# An antibody Fv against LSm6, substitution by substitution

The target was U6 snRNA-associated Sm-like protein LSm6, a small eukaryotic subunit of the RNA-binding LSm rings. The site ran across several strands, their neighboring loops and part of the N-terminal helix.

Target sequence: MSLRKQTPSDFLKQIGRPVVVKLNSGVDYRGVLACLDGYMNIALEQTEEYVNGQLKNKYGDAFIRGNNVLYISTQKRRM

Starting Fv: VH: EVQLVESGGGLVQPGGSLRLSCAASGFTLSYTIINWVRQAPGKGLEWVGEIINLRHSPTTHYAESVKGRFTISRDDSKNSLYLQMNSLKTEDTAVYYCARQNMGYYDDSDPDDRKDPWGQGTTVTVSS VL: DIVMTQTPLSLSVTPGQPASISCKSSQSLLSLGGKNALNWVLQKPGQSPQRLIYEASKRDSGVPDRFSGSGSGTDFTLKISRVEAEDVGVYYCMQSYTFLTFGQGTKLEIK

The predicted pose of the binder on its target:
């Protein structure tokens, strides 16, 4: 299946929940979605940076400018 | 009502320092982007810098013309921002505005989510 | 840096006549949600700037419907269908895709 175009409204229910933000550069940011705007500018909390599946850095708050975002996905926890 | 009010402008000599304030009312600073924009006499609008107000650790960015000389900071107890201007030059003479870019709750039907007010401006004159 | 180019830089318009202002950006302003990060800002004489249009085409609250914005990507237009005396001032296009960059401004006058 091809990746669908994402909009800010697709993620309003995910505020306060874990997400993964994939950047155009290939870097992943994993954290709790704090907010986003109509341009897909994203604020995360408890943020970790991953490169090639490897943890590179830990941040508290992070801001990701929407022009660098490739997509957002939800993190899943097994119950 | 959402508002921004600048203050602290004045006359200063080249090489001097001045601190501007931007007081917010009607909203909290968390999850907003506040921009400083200036307008030299008879000229257009020029971006100076931004503060991205995250919950704990705000992030700042600056125009190249002011980088290293200007610093934006936040005081949550006063719901205010500051623009510290050091090593001022005559070309820094301008009216300075702060302007909100809301990045909070996204709801097209809520007019407060879409208000991005500008303050009234405060004038800085740098001359010998 | 994203460069914003406005044309014309000056307009003199008879009341009741239309006006059109063009804005071109050096790179696309189309965001990941399909929204253009292009704004139109008016500075009336002696006043601070105020936003009229956001997302290229959406009017701010209280902005008369004679103002309309259009365009996508790199080419944008502000139209005033019938210019009124209260519309005088300087109009700026402003990109908010990455930081803020302004066009040179278009001074609108009544003749």
């Amino acid at each position: 299946m091809s990746l669908r175009k994402q909009t800010p409204s697709d993620f309003l229910k995910q505020i306060g929940r874990p997400v993964v933000v994939k950047l155009n550069s290939g870097v992943d940011y994993r954290g709790v979605l704090a907010c986003l705007d109509g341009y897909m500018n994203i604020a995360l909390e408890q943020t970790e940076e991953y490169v090639n599946g490897q943890l590179k850095n830990k941040y508290g708050d992070a801001f990701i400018r929407g022009n660098n975002v490739l997509y957002i996905s939800t993190q899943k926890r097994r119950m | 009502e959402v508002q921004l009010v600048e203050s602290g402008g004045g006359l200063v000599q080249p090489g001097g320092s001045l601190r501007l304030s931007c007081a917010a009312s009607g909203f909290t600073l968390s999850y907003t982007i506040i921009n400083w924009v200036r307008q030299a006499p008879g000229k257009g609008l020029e971006w100076v810098g931004e503060i991205i107000n995250l919950r704990h650790s705000p992030t700042t960015h600056y125009a190249e013309s002011v980088k290293g000389r200007f610093t934006i900071s936040r005081d949550d107890s006063k719901n205010s921002l500051y623009l510290q201007m050091n090593s001022l030059k005559t070309e820094d003479t301008a009216v300075y505005y702060c302007a909100r870019q809301n990045m909070g709750y996204y709801d097209d039907s809520d007019p407060d989510d879409r208000k991005d007010p500008w303050g009234q401006g405060t004038t800085v004159t740098v001359s010998s | 840096d994203i460069v914003m180019t406005q044309t014309p830089l000056s307009l003199s318009v008879t009341p009741g006549q239309p006006a059109s202002i063009s804005c071109k950006s050096s790179q696309s302003l189309l965001s990941l949600g399909g929204k253009n990060a292009l704004n139109w800002v008016l500075q009336k004489p002696g006043q601070s700037p105020q936003r009229l249009i956001y997302e290229a085409s959406k009017r701010d609250s209280g902005v008369p419907d004679r103002f309309s914005g259009s365009g996508s990507g790199t080419d944008f237009t502000l139209k005033i269908s019938r210019v009124e005396a209260e519309d005088v001032g300087v109009y700026y296009c402003m990109q908010s895709y990455t930081f803020l960059t302004f066009g040179q401004g278009t001074k609108l006058e009544i003749k």

All structures and changes in binding described here came from a computer model's assessment of predicted interfaces, and none was measured. Antibody residues carry H: or L: for the heavy or light chain, and target residues have no prefix. Numbering is sequential along each chain. Each variant was built on and compared with the reference, meaning the best design up to that point.

## The heavy-chain loops and the target's strands

The first variant combined H:Y31P and H:L54Y. In CDR-H1, H:Y31 lay against A34, C35 and A43 and hydrogen-bonded to E45, while H:L54 in CDR-H2 rested on D61, A62 and F63. The pair ranked far below the starting design. No reliable binding pose emerged, so there were no new contacts to inspect. Proline lacks tyrosine's aromatic ring and hydroxyl, and tyrosine may have been too large at H:54, but the effects could not be separated.

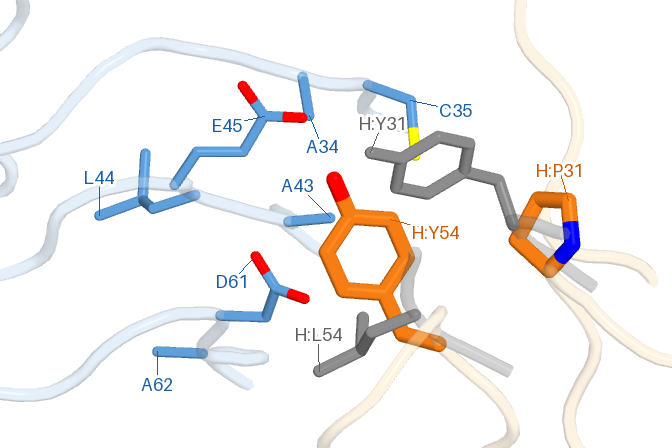
H:Y31P and H:L54Y near A34, C35, E45 and D61, with old side chains in gray, new ones in orange and target residues in blue. Only one of the repeated predictions is pictured each time, with dashes for its possible hydrogen bonds; a bond that most other predictions lack is treated as absent in the text.

H:I52F put an aromatic ring in place of a CDR-H2 isoleucine that touched F63. It underperformed in silico. The phenylalanine reached both F63 and R65, and CDR-H3 picked up contacts with I15, N41 and I42, but H:S57 lost its backbone hydrogen bond to D61. The extra bulk may have shifted CDR-H2 at a cost the added packing did not repay.

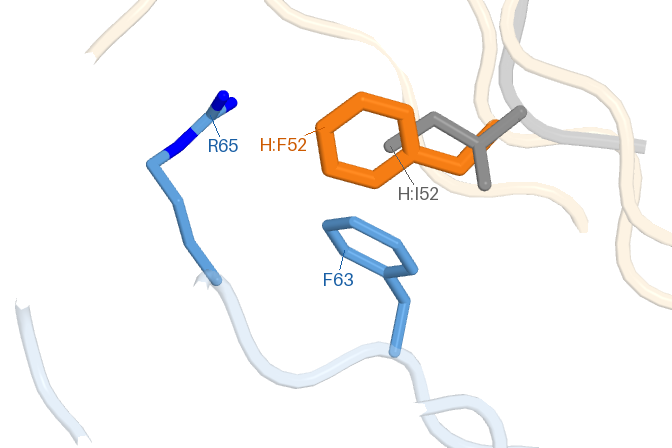
H:I52F beside F63 and R65.

In CDR-H3, H:G104R replaced a glycine that grazed C35 and L36. This variant was predicted to bind more tightly and became the reference. The arginine only brushed L36 and D37, while L:T98 gained a hydrogen bond to N67. A positive charge near acidic D37 could have helped, although no salt bridge appeared.

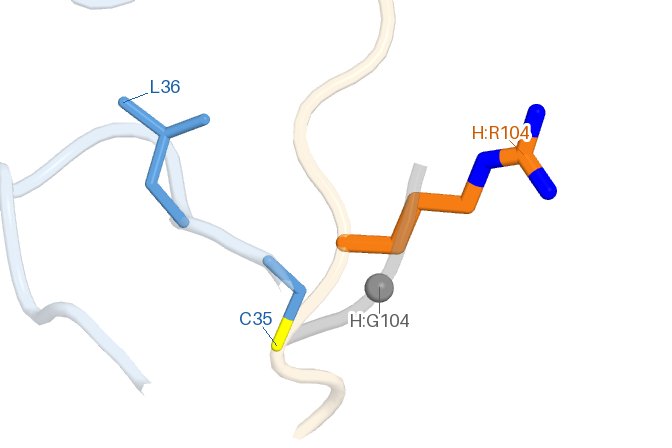
H:G104R with C35 and L36.

H:L54V shortened the leucine that spanned D61, A62 and F63, and the design ranked lower. Valine kept only the D61 contact, which suggested that it lacked the reach to cover this stretch of strand.

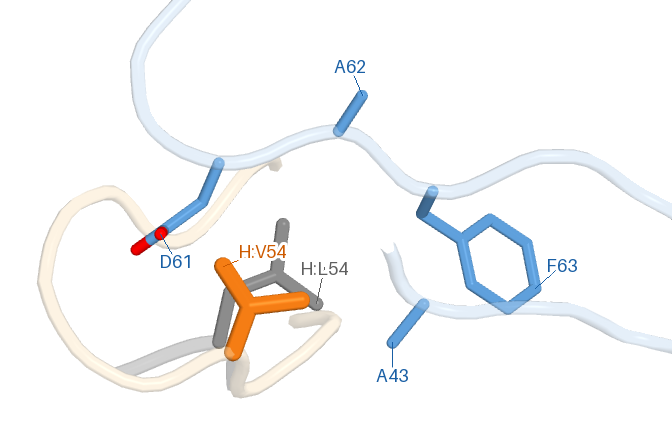
H:L54V near A43, D61, A62 and F63.

The next variant paired H:Y31R, at the tyrosine touching A34, C35, A43 and E45, with L:A37L, at a CDR-L1 alanine against Y39. It was predicted to destabilize the complex severely, and its pose was too uncertain to interpret. Arginine might in principle pair with E45, but it would replace a flat packing surface with a flexible chain, and leucine might crowd Y39. Either could have been responsible.

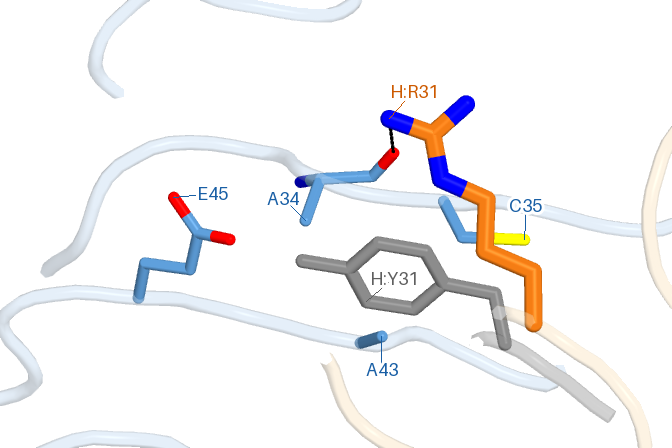
H:Y31R alongside A34, C35, A43 and E45.

H:N53V changed a CDR-H2 residue with no consistent target contact, and the accompanying H:M103L changed a CDR-H3 methionine lying on C35 and F63. Together they outperformed the reference in silico and were carried forward. H:L103 retained F63 but not C35. Meanwhile H:L54 slipped off F63, and the hydrogen bonds from the H:R55 backbone to D61 and from L:T98 to N67 disappeared. These losses did not explain the gain, and neither substitution could be credited alone.

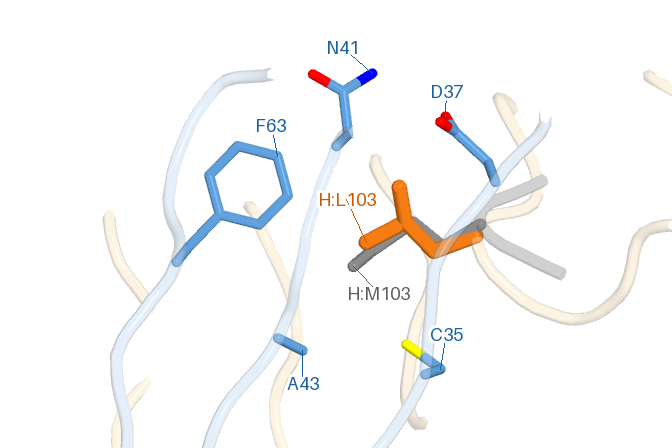
H:M103L among C35, D37, N41, A43 and F63.

H:L54W enlarged the leucine, which at this stage touched D61 and A62. The model predicted much weaker binding. Tryptophan spread over A34, A43, L44, E45 and D61, and L:L32 reached L70, but the backbone hydrogen bond from H:S57 to D61 was lost, as it had been with H:I52F. The large ring probably displaced the loop. Taken with the valine and tyrosine variants, this pointed to a space of about leucine's size.

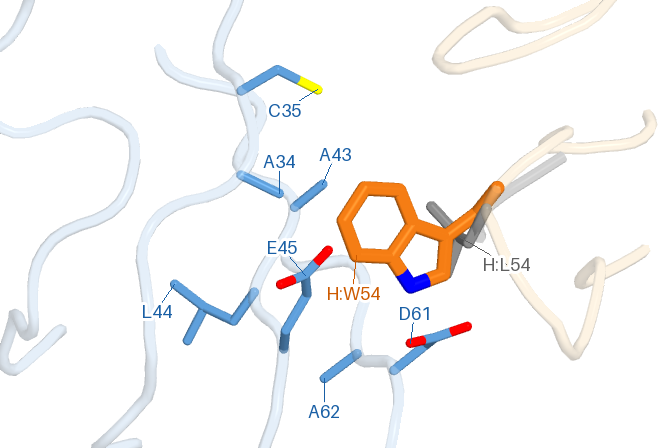
H:L54W with A34, A43, L44, E45, D61 and A62.

## The light chain, the Y39 loop and the N-terminus

H:D107S and L:G33I were tested together. The CDR-H3 aspartate had made slight contact with S9 and L12, and the CDR-L1 glycine had skimmed Q6, T7, P8 and M40. The combination ranked lower. Serine made no lasting contact, isoleucine settled against G38 and M40, and H:R55 regained its backbone hydrogen bond to D61. The contacts offered no clear cause, though losing either the aspartate's charge or the glycine's backbone freedom might have mattered.

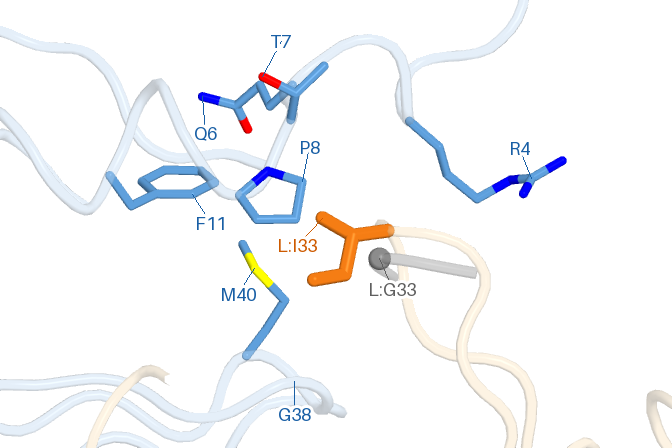
L:G33I near Q6, T7, P8, G38 and M40.

In CDR-L3, L:S96L replaced a serine that only just reached Y39. The substitution was predicted to stabilize the complex and was kept. Leucine packed against Y39, and H:Y105 gained a contact with S9. The longer nonpolar side chain likely filled available space beside the target's tyrosine ring.

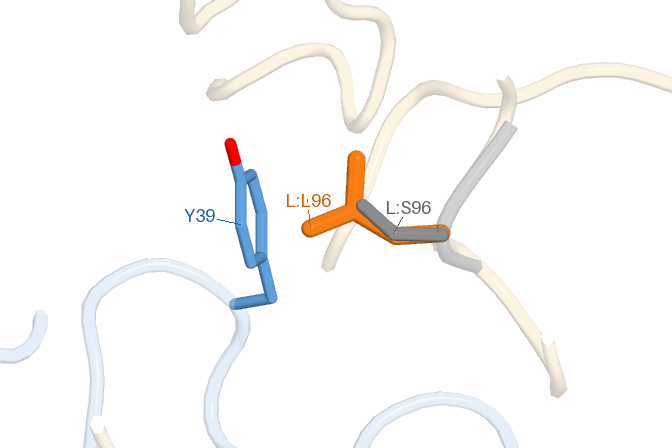
L:S96L next to Y39.

H:P58S removed a CDR-H2 proline that had no persistent contact with the target, while L:G34Q added a side chain where CDR-L1 lightly touched K5. This variant ranked higher, and both substitutions entered the reference. Glutamine lay against K5. H:S58 still did not engage the target, but H:S57 gained a hydrogen bond to D61 as H:H56 gave up its side-chain bond and packing there. The benefit could have come from the K5 contact, a resettled CDR-H2, or both.

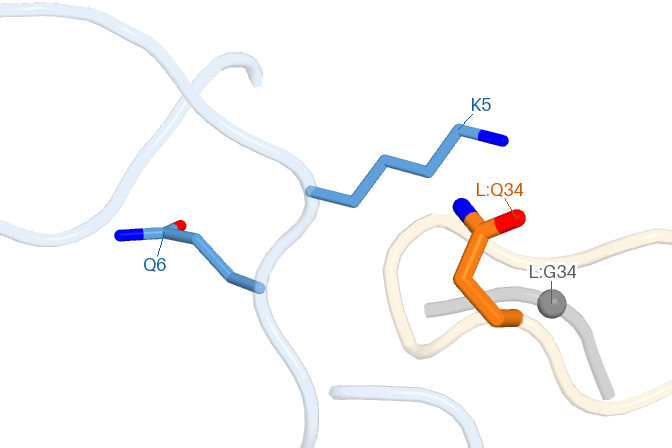
L:G34Q with K5 and Q6.

L:A37I enlarged the alanine that sat against Y39. It underperformed in silico by a wide margin. Isoleucine still touched Y39, but L:S31 and L:K35 no longer did. The branched side chain apparently pushed the ring out of its CDR-L1 cradle, a reading also consistent with the earlier variant containing L:A37L.

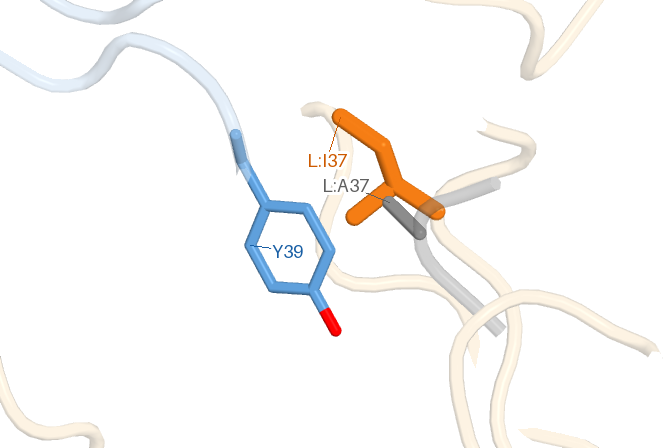
L:A37I beside Y39.

## The D61 strand and the light-chain rim

H:S57R replaced the serine that held D61 through backbone and side-chain hydrogen bonds. Predicted binding was essentially unchanged, so the reference stayed. Arginine preserved the backbone bond, also bonded to the main chain of D61 and packed against that residue, without forming a salt bridge. The position seemed able to accommodate a long side chain without profiting from it.

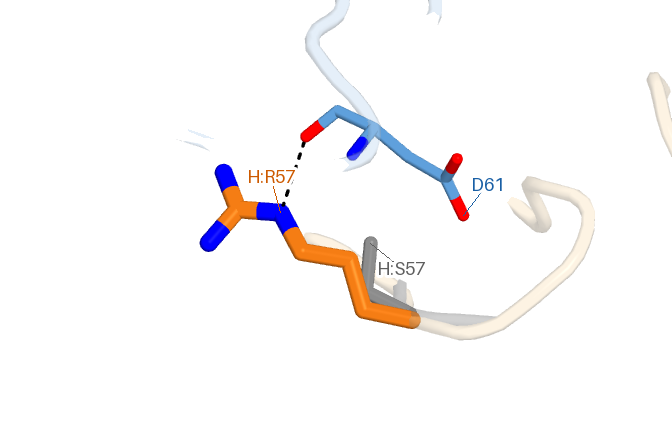
H:S57R with D61.

L:L32G stripped away a CDR-L1 side chain that rested on M40 and V69. The variant ranked about level with the reference and was not adopted. Glycine formed a main-chain hydrogen bond with the Y39 backbone, L:E55 and L:S31 gained hydrogen bonds to Y39 and N67 respectively, and H:R55 packed against E45. Contacts from H:Y105 to L12 and from L:K35 to G38 were lost. The new polar interactions may have offset the missing hydrophobic packing.

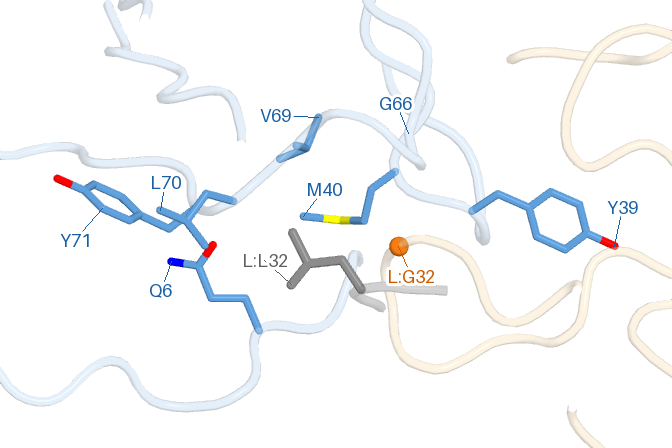
L:L32G near Y39, M40, V69 and L70.

H:S57D and L:S31E put acidic groups at the serine bonded to D61 and the serine touching Y39, respectively. The pair was predicted to diminish binding. Aspartate still hydrogen-bonded to D61 and packed against it, but brought two negative charges close together. Glutamate kept Y39 and added packing with N67 and a hydrogen bond to its backbone. Repulsion at D61 was a plausible cause, given that arginine had been tolerated, although L:S31E could have contributed.

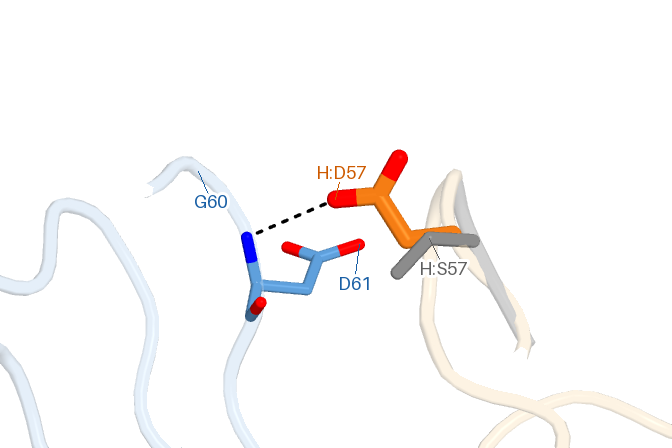
H:S57D alongside G60 and D61.

L:K35W replaced a CDR-L1 lysine lying along P8, G38 and Y39, and L:F99W replaced a CDR-L3 phenylalanine against R65. The design ranked below the reference. L:W35 contacted T7, P8 and M40, leaving G38 and Y39, while L:W99 scarcely reached R65. Elsewhere, L:S31 and L:N39 gained hydrogen bonds to the target's Y39, and L:L32 touched L70. Both tryptophans may have fitted less well than the residues they replaced, but their individual costs remained unknown.

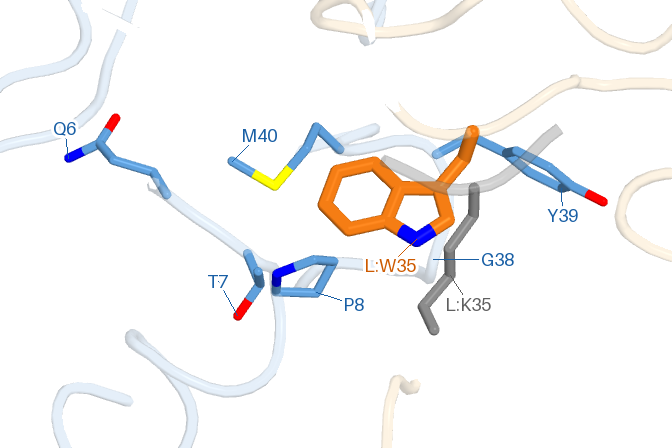
L:K35W among T7, P8, G38, Y39 and M40.

## The interface as a whole

The best design carried H:N53V, H:P58S, H:M103L, H:G104R, L:G34Q and L:S96L. It ranked far above the start, and its interface was predicted with confidence.

Its sequence: VH: EVQLVESGGGLVQPGGSLRLSCAASGFTLSYTIINWVRQAPGKGLEWVGEIIVLRHSSTTHYAESVKGRFTISRDDSKNSLYLQMNSLKTEDTAVYYCARQNLRYYDDSDPDDRKDPWGQGTTVTVSS VL: DIVMTQTPLSLSVTPGQPASISCKSSQSLLSLGQKNALNWVLQKPGQSPQRLIYEASKRDSGVPDRFSGSGSGTDFTLKISRVEAEDVGVYYCMQLYTFLTFGQGTKLEIK

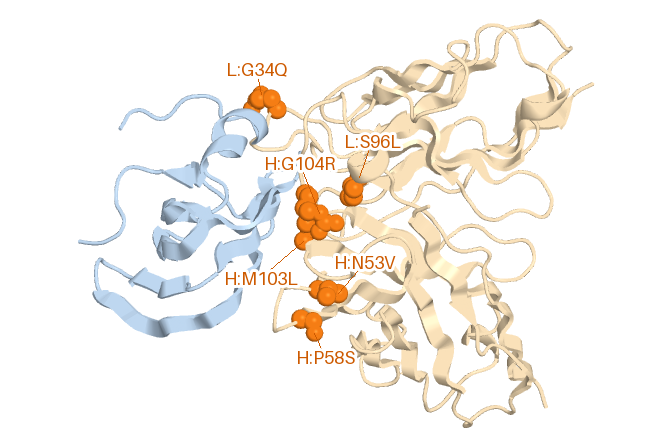
The final complex, with the target in pale blue, the antibody in pale orange and the side chains that differ from the start as orange spheres.

On the target's strands, the predictions favored medium-sized aliphatic side chains around F63, supplied by H:I33, H:I52, H:L54 and H:L103. Polar contacts framed that patch: H:E50 paired with R65, H:R55 paired with E45, and H:H56 and H:S57 hydrogen-bonded to D61. H:Y31 covered A34, C35 and A43, though it was never changed alone. H:Y105 bridged the helix and the L36 to G38 segment, and arginine was preferred to glycine at H:104.

On the light-chain side, the predictions favored a close enclosure of Y39 by L:S31, L:K35, L:A37, L:E55 and L:L96, with a small residue at L:37 and a larger nonpolar one at L:96. L:Y97 and L:F99 covered N67 and R65, whereas the L:L32 side chain appeared dispensable. The predictions argued against aromatic bulk at H:52 or H:54, shortening H:54, enlarging L:37 and, less certainly, an acid beside D61 or tryptophans at L:35 and L:99. Added contacts were generally a poor trade when they disturbed the hold of H:S57 on D61 or the packing around Y39.